# A nanobody against bacterial methylmalonyl-CoA mutase

A surface that mixes greasy, polar and charged groups poses a difficult chemical problem. A binder gains by covering hydrophobic side chains, but any polar group it covers along the way loses its water and needs a new partner. The site considered here, on a bacterial methylmalonyl-CoA mutase (possibly a single domain of the enzyme), is such a surface, built mostly from helices and loops.

The binder is a nanobody of 117 residues. All structures and effects on binding described here are computed predictions, and none is measured.

Target sequence: MVKRTEQRIKVLVTKVGLDGHDRGIKVVASMLKEAGMEVLYLGMYQTPESIVRAAIDEDVDVIGLSYLSGEHLIFTPKIVEEMKKNGLEDILLIAGGTFPAEDIPTMEKMGIDKVFRAGTLTDEFVQYIVGNLKR

Starting nanobody: QVQLQESGGGLVQAGGSLRLSCKASGITVSDYTMTWYRQAPGKERELVALILETGRTNTVDSVKGRFTISRDNVQNTVYLEMNNLKPEDTAVYYCNALNVRLRLNYWGQGTQVTVSS

The predicted pose of the binder on its target:
Amino acid sequence: MVKRTEQRIKVLVTKVGLDGHDRGIKVVASMLKEAGMEVLYLGMYQTPESIVRAAIDEDVDVIGLSYLSGEHLIFTPKIVEEMKKNGLEDILLIAGGTFPAEDIPTMEKMGIDKVFRAGTLTDEFVQYIVGNLKR
Amino acid sequence: QVQLQESGGGLVQAGGSLRLSCKASGITVSDYTMTWYRQAPGKERELVALILETGRTNTVDSVKGRFTISRDNVQNTVYLEMNNLKPEDTAVYYCNALNVRLRLNYWGQGTQVTVSS
């Protein structure tokens, strides 16, 4: 049996809701992989349930949510609730994308471990993930 | 024992230049992503520039064109060349060594940079 710390950090990266644009999230996924992480990219049109199912099936260390167009306050509590229902409180939950900076405290109060502003995603993601893994 | 020792900070007038050094012992800098961070009073620590194991660099937009990170593998030292310094660059600058695969994360003690107007 291989200890979790002897494996690469596994990150699930996904768009949430009806966002059909995937250009920026593919760049993030590629850069996390270059940094030495194992990355599962779910792509677009994911639901809270499909995200959590994938996180269970792939035994991930981190879920990274990419939001656009104001869906962040609707889907965040649904994703957090689905994770809690499935006993996944030990998975690091992070988010980025395009939304008002004033919503960041609300999203973190809802249960996201860290919310990143647009434009500073990849290098700050890597540092935060390594320093804050729950697993 | 791993140590990262920053040096080269100080007081400089706006428009001036400084070169920060981060000398490592107990690790080989080319096996790590080496990063400079800074923290101004009352603000969160922020990434400034990094150099990957491969030698590829990345620099944040606010200092791009003014700051350059480099590495000397023989002296086991990482540098931050800072040109055209501005008062907003005033901060404590920290060296960081990160190996993602081994989950190793080391910090230096920091060096003060103060830019007067």

Numbering runs sequentially along each chain and follows no antibody scheme. In the starting model, the nanobody's CDR3 loop makes much of the contact. Its L98 and V100 cover the target's V130, with V100 also reaching A35 and M37. Its R103 hydrogen-bonds to the backbone of the target's R4 and Q7, and its N105 to the target's Q127. Elsewhere, the binder's L47 and L50 rest against the target's D123.

Each round mutates the reference, meaning the best design so far, and is judged against it.

## Round 1: T59R and L98I

The binder's T59, in CDR2, has no stable contact with the target, while L98, in CDR3, lies against the target's V130. Compared with the starting design, T59R and L98I together are predicted to make a better binder, and the pair becomes the reference.

I98 now meets the target's Q127 as well as V130, and R59 grazes the target's L121. The binder's T35 gains a hydrogen bond to Q127 as N105 loses its own, and R103 gains a salt bridge to the target's D61. Isoleucine branches nearer the backbone than leucine and may fit this helix better, but neither mutation can be credited alone.

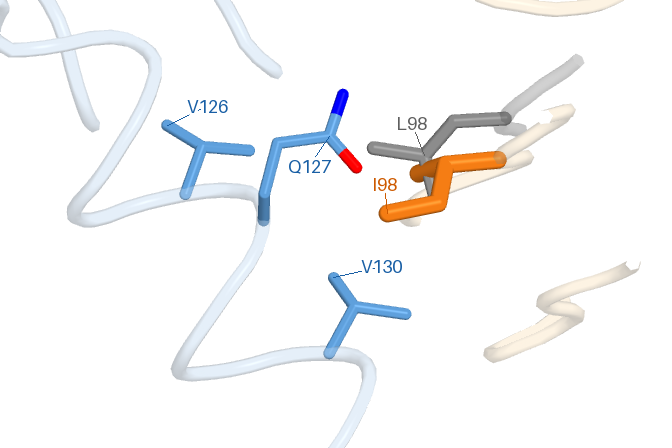
L98I beside the target's V126, Q127 and V130, with the old side chain in gray, the new one in orange and target residues in blue. Throughout, dashed lines are the polar contacts of just the one model drawn; a bond that most other predictions lack is treated as absent in the text.

## Round 2: V100G and R101Y

In CDR3, V100 nestles against the target's A35, M37 and V130, and R101 sits near a like charge, the target's R8. V100G with R101Y is predicted to reduce affinity sharply, so the reference stays.

The variant has no reliably modelled binding position. Glycine removes a hydrophobic side chain and loosens the loop, while tyrosine replaces a charge with a ring. Either change could be responsible.

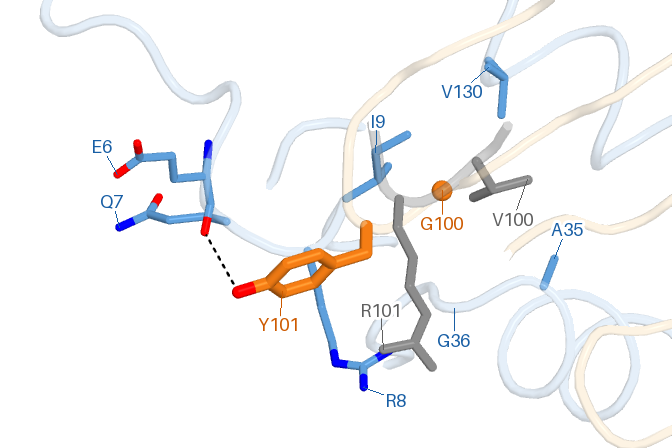
V100G and R101Y with the target's E6, Q7, R8, I9, A35, G36 and V130.

## Round 3: R56K and N96R

R56, in CDR2, forms a salt bridge with the target's E34, and N96, in CDR3, just brushes the target's Q127. The predicted effect of R56K and N96R on binding is a large reduction, and both are discarded.

No trustworthy complex emerges. Lysine keeps the positive charge at 56, whereas arginine adds both length and charge at 96. Crowding near Q127 is therefore plausible, though the pairing leaves the cause open.

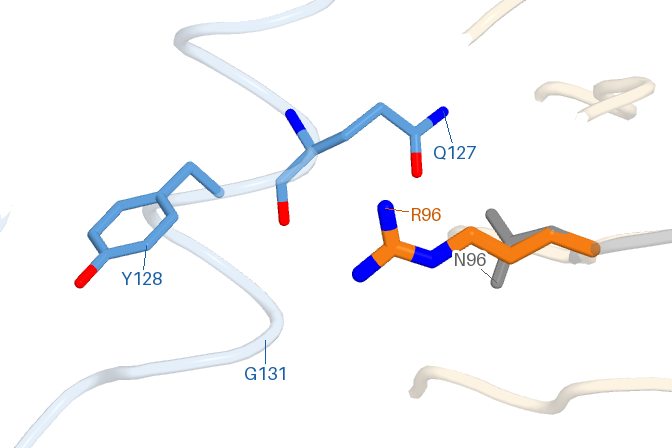
N96R, with the variant laid onto the earlier design's pose, near the target's Q127, Y128 and G131.

## Round 4: R56H

The binder's R56, with its salt bridge to the target's E34, now changes alone. R56H is expected to make the nanobody bind about the same, and the reference is retained.

Histidine, shorter and mostly uncharged, finds no lasting partner, while the binder's N105 picks up contact with the target's G131. The bridge to E34 seems to contribute little, as is common for ion pairs that compete with water.

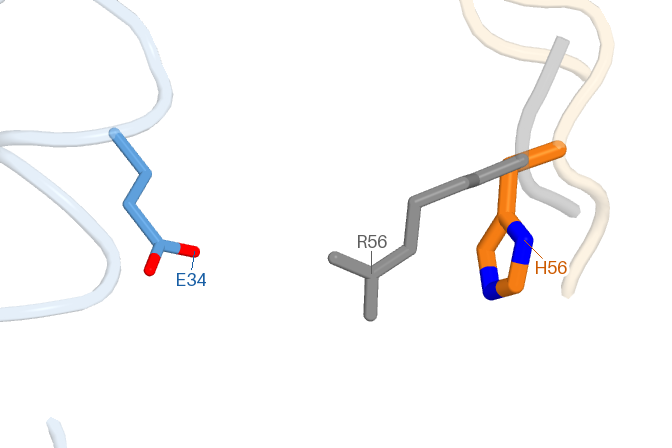
R56H and the target's E34.

## Round 5: L104F

L104, in CDR3, makes only glancing contact with the target's V130. Against the reference, L104F is predicted to leave a far poorer binder and is dropped.

The variant cannot be placed on the target with confidence, and so slight an original contact does not explain why. Perhaps leucine supports the loop's own shape in a way that a rigid ring cannot.

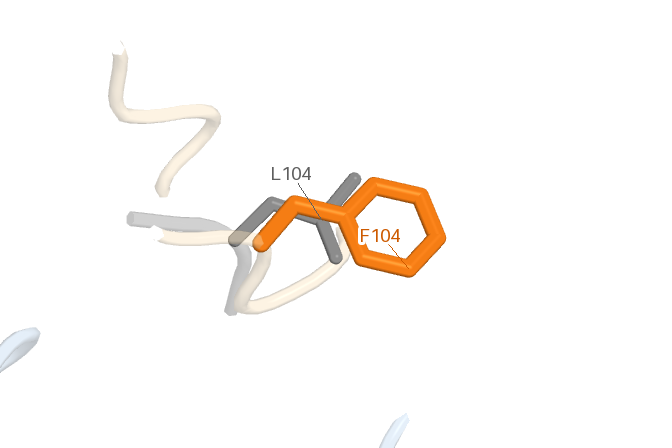
L104F, with no target residue close enough to be drawn.

## Round 6: V100Y

The binder's V100 occupies the hydrophobic patch formed by the target's A35, M37 and V130. V100Y, compared with the reference, is predicted to reduce affinity greatly, so valine stays.

The model offers no dependable pose. Tyrosine is much larger than valine and carries a hydroxyl that needs a partner, and the patch probably lacks room for it.

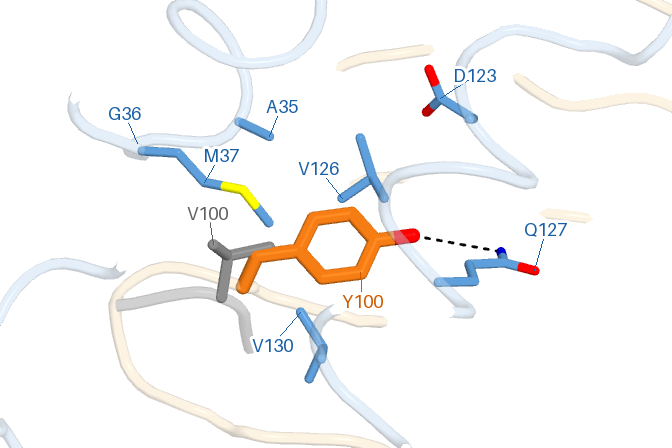
V100Y among the target's A35, G36, M37, D123, V126, Q127 and V130.

## Round 7: T35I

T35, in the binder's CDR1, hydrogen-bonds to the target's Q127. The computed effect of T35I on binding is a steep reduction, and the reference is unchanged.

How the variant would sit is uncertain. Isoleucine keeps threonine's branching but replaces its hydroxyl with a larger hydrocarbon group. It likely crowds the glutamine amide while offering it no hydrogen bond.

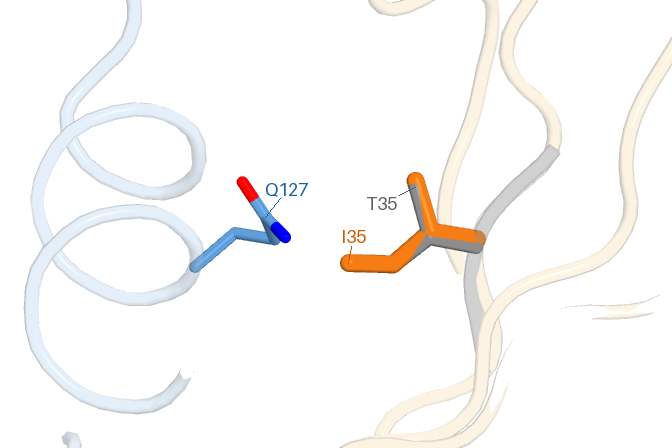
T35I next to the target's Q127.

## Round 8: R101F

The binder's R101 lies close to the target's R8, an apparently unfavorable pairing of positive charges. R101F is predicted to make the nanobody bind worse, and it is not kept.

F101 does settle against R8, and aromatic rings often pair well with arginine, so the contacts do not account for the loss. The original arginine may help by staying hydrated at the edge of the interface or by shaping the loop.

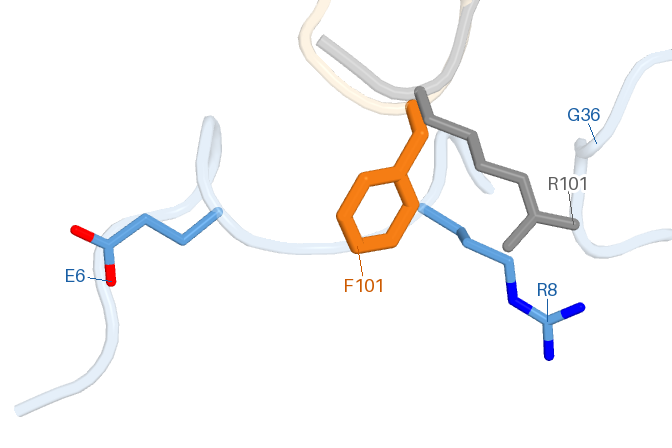
R101F with the target's E6, R8 and G36.

## Round 9: R56S and R101I

The binder's R56 pairs with the target's E34, and its R101 neighbors the target's R8. Together, R56S and R101I are predicted to leave a poorer binder, so the reference holds.

S56 has no persistent contact, and I101 only skims the target's G36. The binder's R103 gains a hydrogen bond to the backbone of R8, but its Y37 loses contact with the target's Q127. Rounds 4 and 8 make position 101 the likelier cause, although serine at 56 is untested alone.

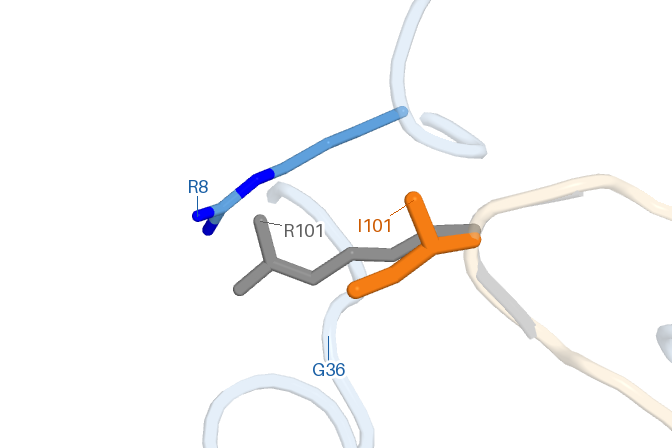
R101I beside the target's R8 and G36.

## Round 10: L102R

L102, in CDR3, makes no consistent contact with the target. L102R is predicted to enhance affinity, and this variant becomes the reference.

R102 has no steady partner either. The contact gained lies in CDR2, where N58 now meets the target's L121, so the gain has no direct explanation at the mutated site. Arginine may suit a water-facing position better than leucine and subtly shift how the nanobody sits.

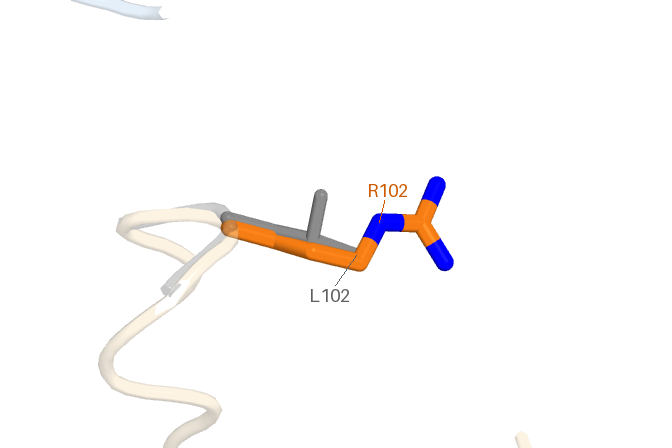
L102R, with no target residue near enough to appear.

## Round 11: L50F

L50, in CDR2, rests against the target's D123. Judged against the new reference, the predicted effect of L50F on binding is a reduction, and leucine is kept.

F50 still contacts D123 but gains no new partner. The wider, stiffer ring probably fits less well beside the aspartate, though the contacts alone do not show this.

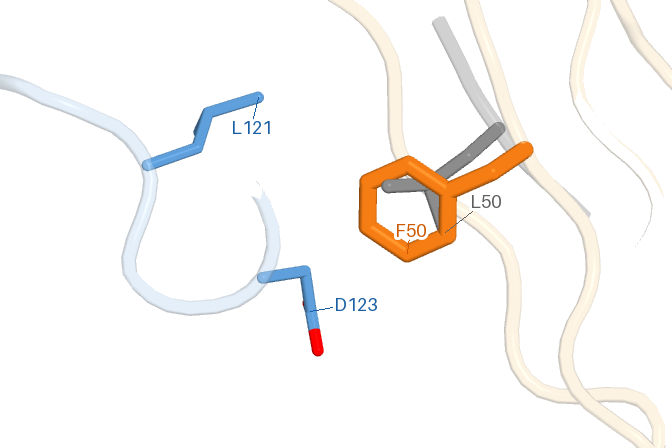
L50F near the target's L121 and D123.

## Round 12: V100L

In the current reference, the binder's V100 touches the target's A35, G36, M37 and V130. V100L is expected to make the nanobody bind far worse, and it is set aside.

No convincing bound arrangement is found. Leucine is hydrophobic like valine, but is one carbon larger and branches farther out. Taken with tyrosine, and more tentatively glycine, this suggests that the patch selects for shape as well as greasiness.

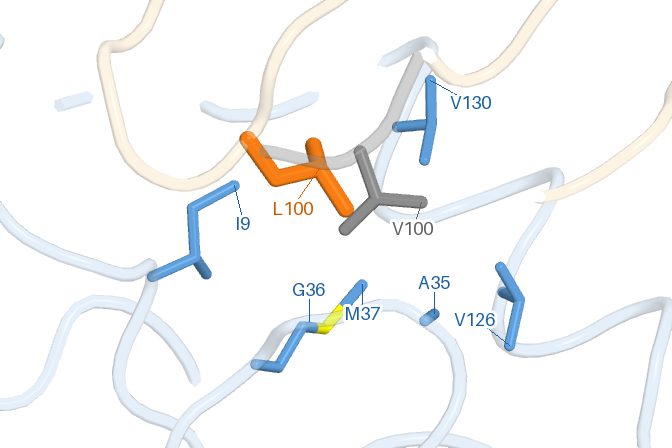
V100L among the target's I9, A35, G36, M37, V126 and V130.

## Round 13: I98W

The binder's I98 lies along a target helix, against V126, Q127 and V130. I98W is predicted to leave a much poorer binder, and the reference stands.

The modelling does not settle on a credible complex. Tryptophan's double ring is probably too bulky for the space between the nanobody and this helix.

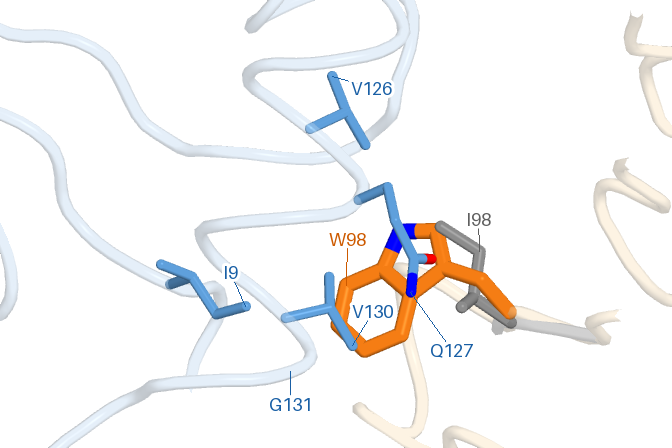
I98W, with the variant laid onto the earlier design's pose, near the target's I9, V126, Q127, V130 and G131.

## Round 14: I98T

The starting point is again the binder's I98, in contact with the target's V126, Q127 and V130. I98T is predicted to enhance affinity greatly, and it becomes the reference.

T98 gives up V126, keeps V130 and forms a hydrogen bond to Q127. The binder's T33 also comes against Q127, and its R56 forms a salt bridge with the target's D123. Threonine seems to match both sides of a mixed surface, with a methyl group for the valine and a hydroxyl for the glutamine. Leucine and isoleucine can supply only the hydrophobic part.

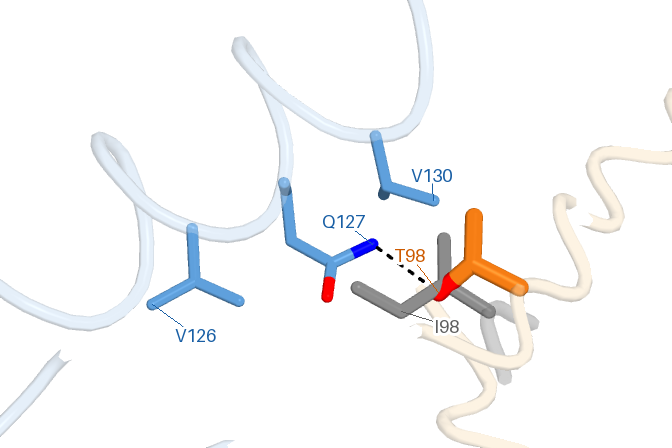
I98T with the target's V126, Q127 and V130.

## Round 15: L50K

The binder's L50 still lies against the target's acidic D123. The predicted effect of L50K on binding is a large reduction, so it is not carried forward.

The variant yields no reliable pose, despite the chance of a salt bridge. Lysine may lose more by shedding water than it recovers, and the binder's R56 already pairs with D123. Together with L50F, this suggests that the position suits leucine's compact hydrophobic shape.

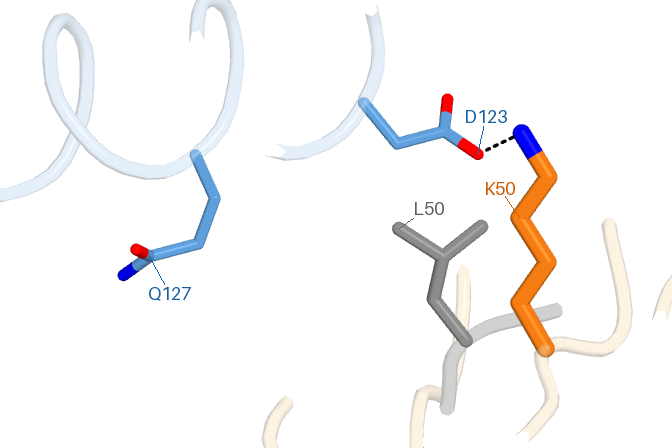
L50K near the target's D123 and Q127.

## The best design

The best design is the one from round 14, which differs from the start by T59R, L98T and L102R. It is predicted to bind far better than the starting nanobody, and its interface is modelled with confidence.

Final nanobody: QVQLQESGGGLVQAGGSLRLSCKASGITVSDYTMTWYRQAPGKERELVALILETGRTNRVDSVKGRFTISRDNVQNTVYLEMNNLKPEDTAVYYCNATNVRRRLNYWGQGTQVTVSS

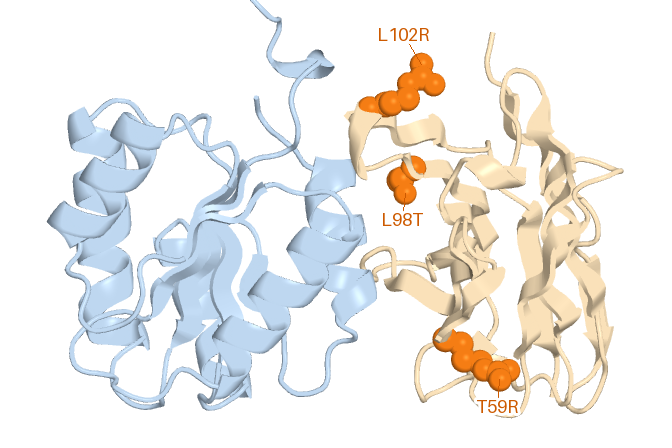
The whole final complex, with the target in pale blue, the binder in pale orange and the side chains that differ from the start as orange spheres.

## What this target wants from a binder

The predictions favor small, closely fitted side chains against the target's Q127, V130 and the patch around M37. Threonine does best of the residues tried at binder position 98, serving both Q127 and V130, and valine does best at 100, against G36 and M37. Threonine is also preferred to isoleucine at 35, although its hydrogen bond is not among the final contacts.

Around the target's D123, the favored arrangement is leucine at binder position 50, with R56 and N58 supplying a salt bridge and a hydrogen bond. At the other end of the site, the binder's R103 bonds to the backbone of the target's R4, Q7 and R8, covers I9 and L133, and pairs with D61. In the framework, E44 pairs with the target's K114, and L47 meets E124 and Q127. The roles of R103, N58, E44 and L47 rest on modelled contacts alone, since none is mutated.

The predictions also favor arginine at binder positions 101 and 102, even though the first neighbors a like charge and the second has no steady target contact. They argue against added bulk at 50, 98, 100 and 104, against replacing the hydroxyl at 35 with hydrocarbon, and against placing lysine at 50 simply because an acid lies nearby.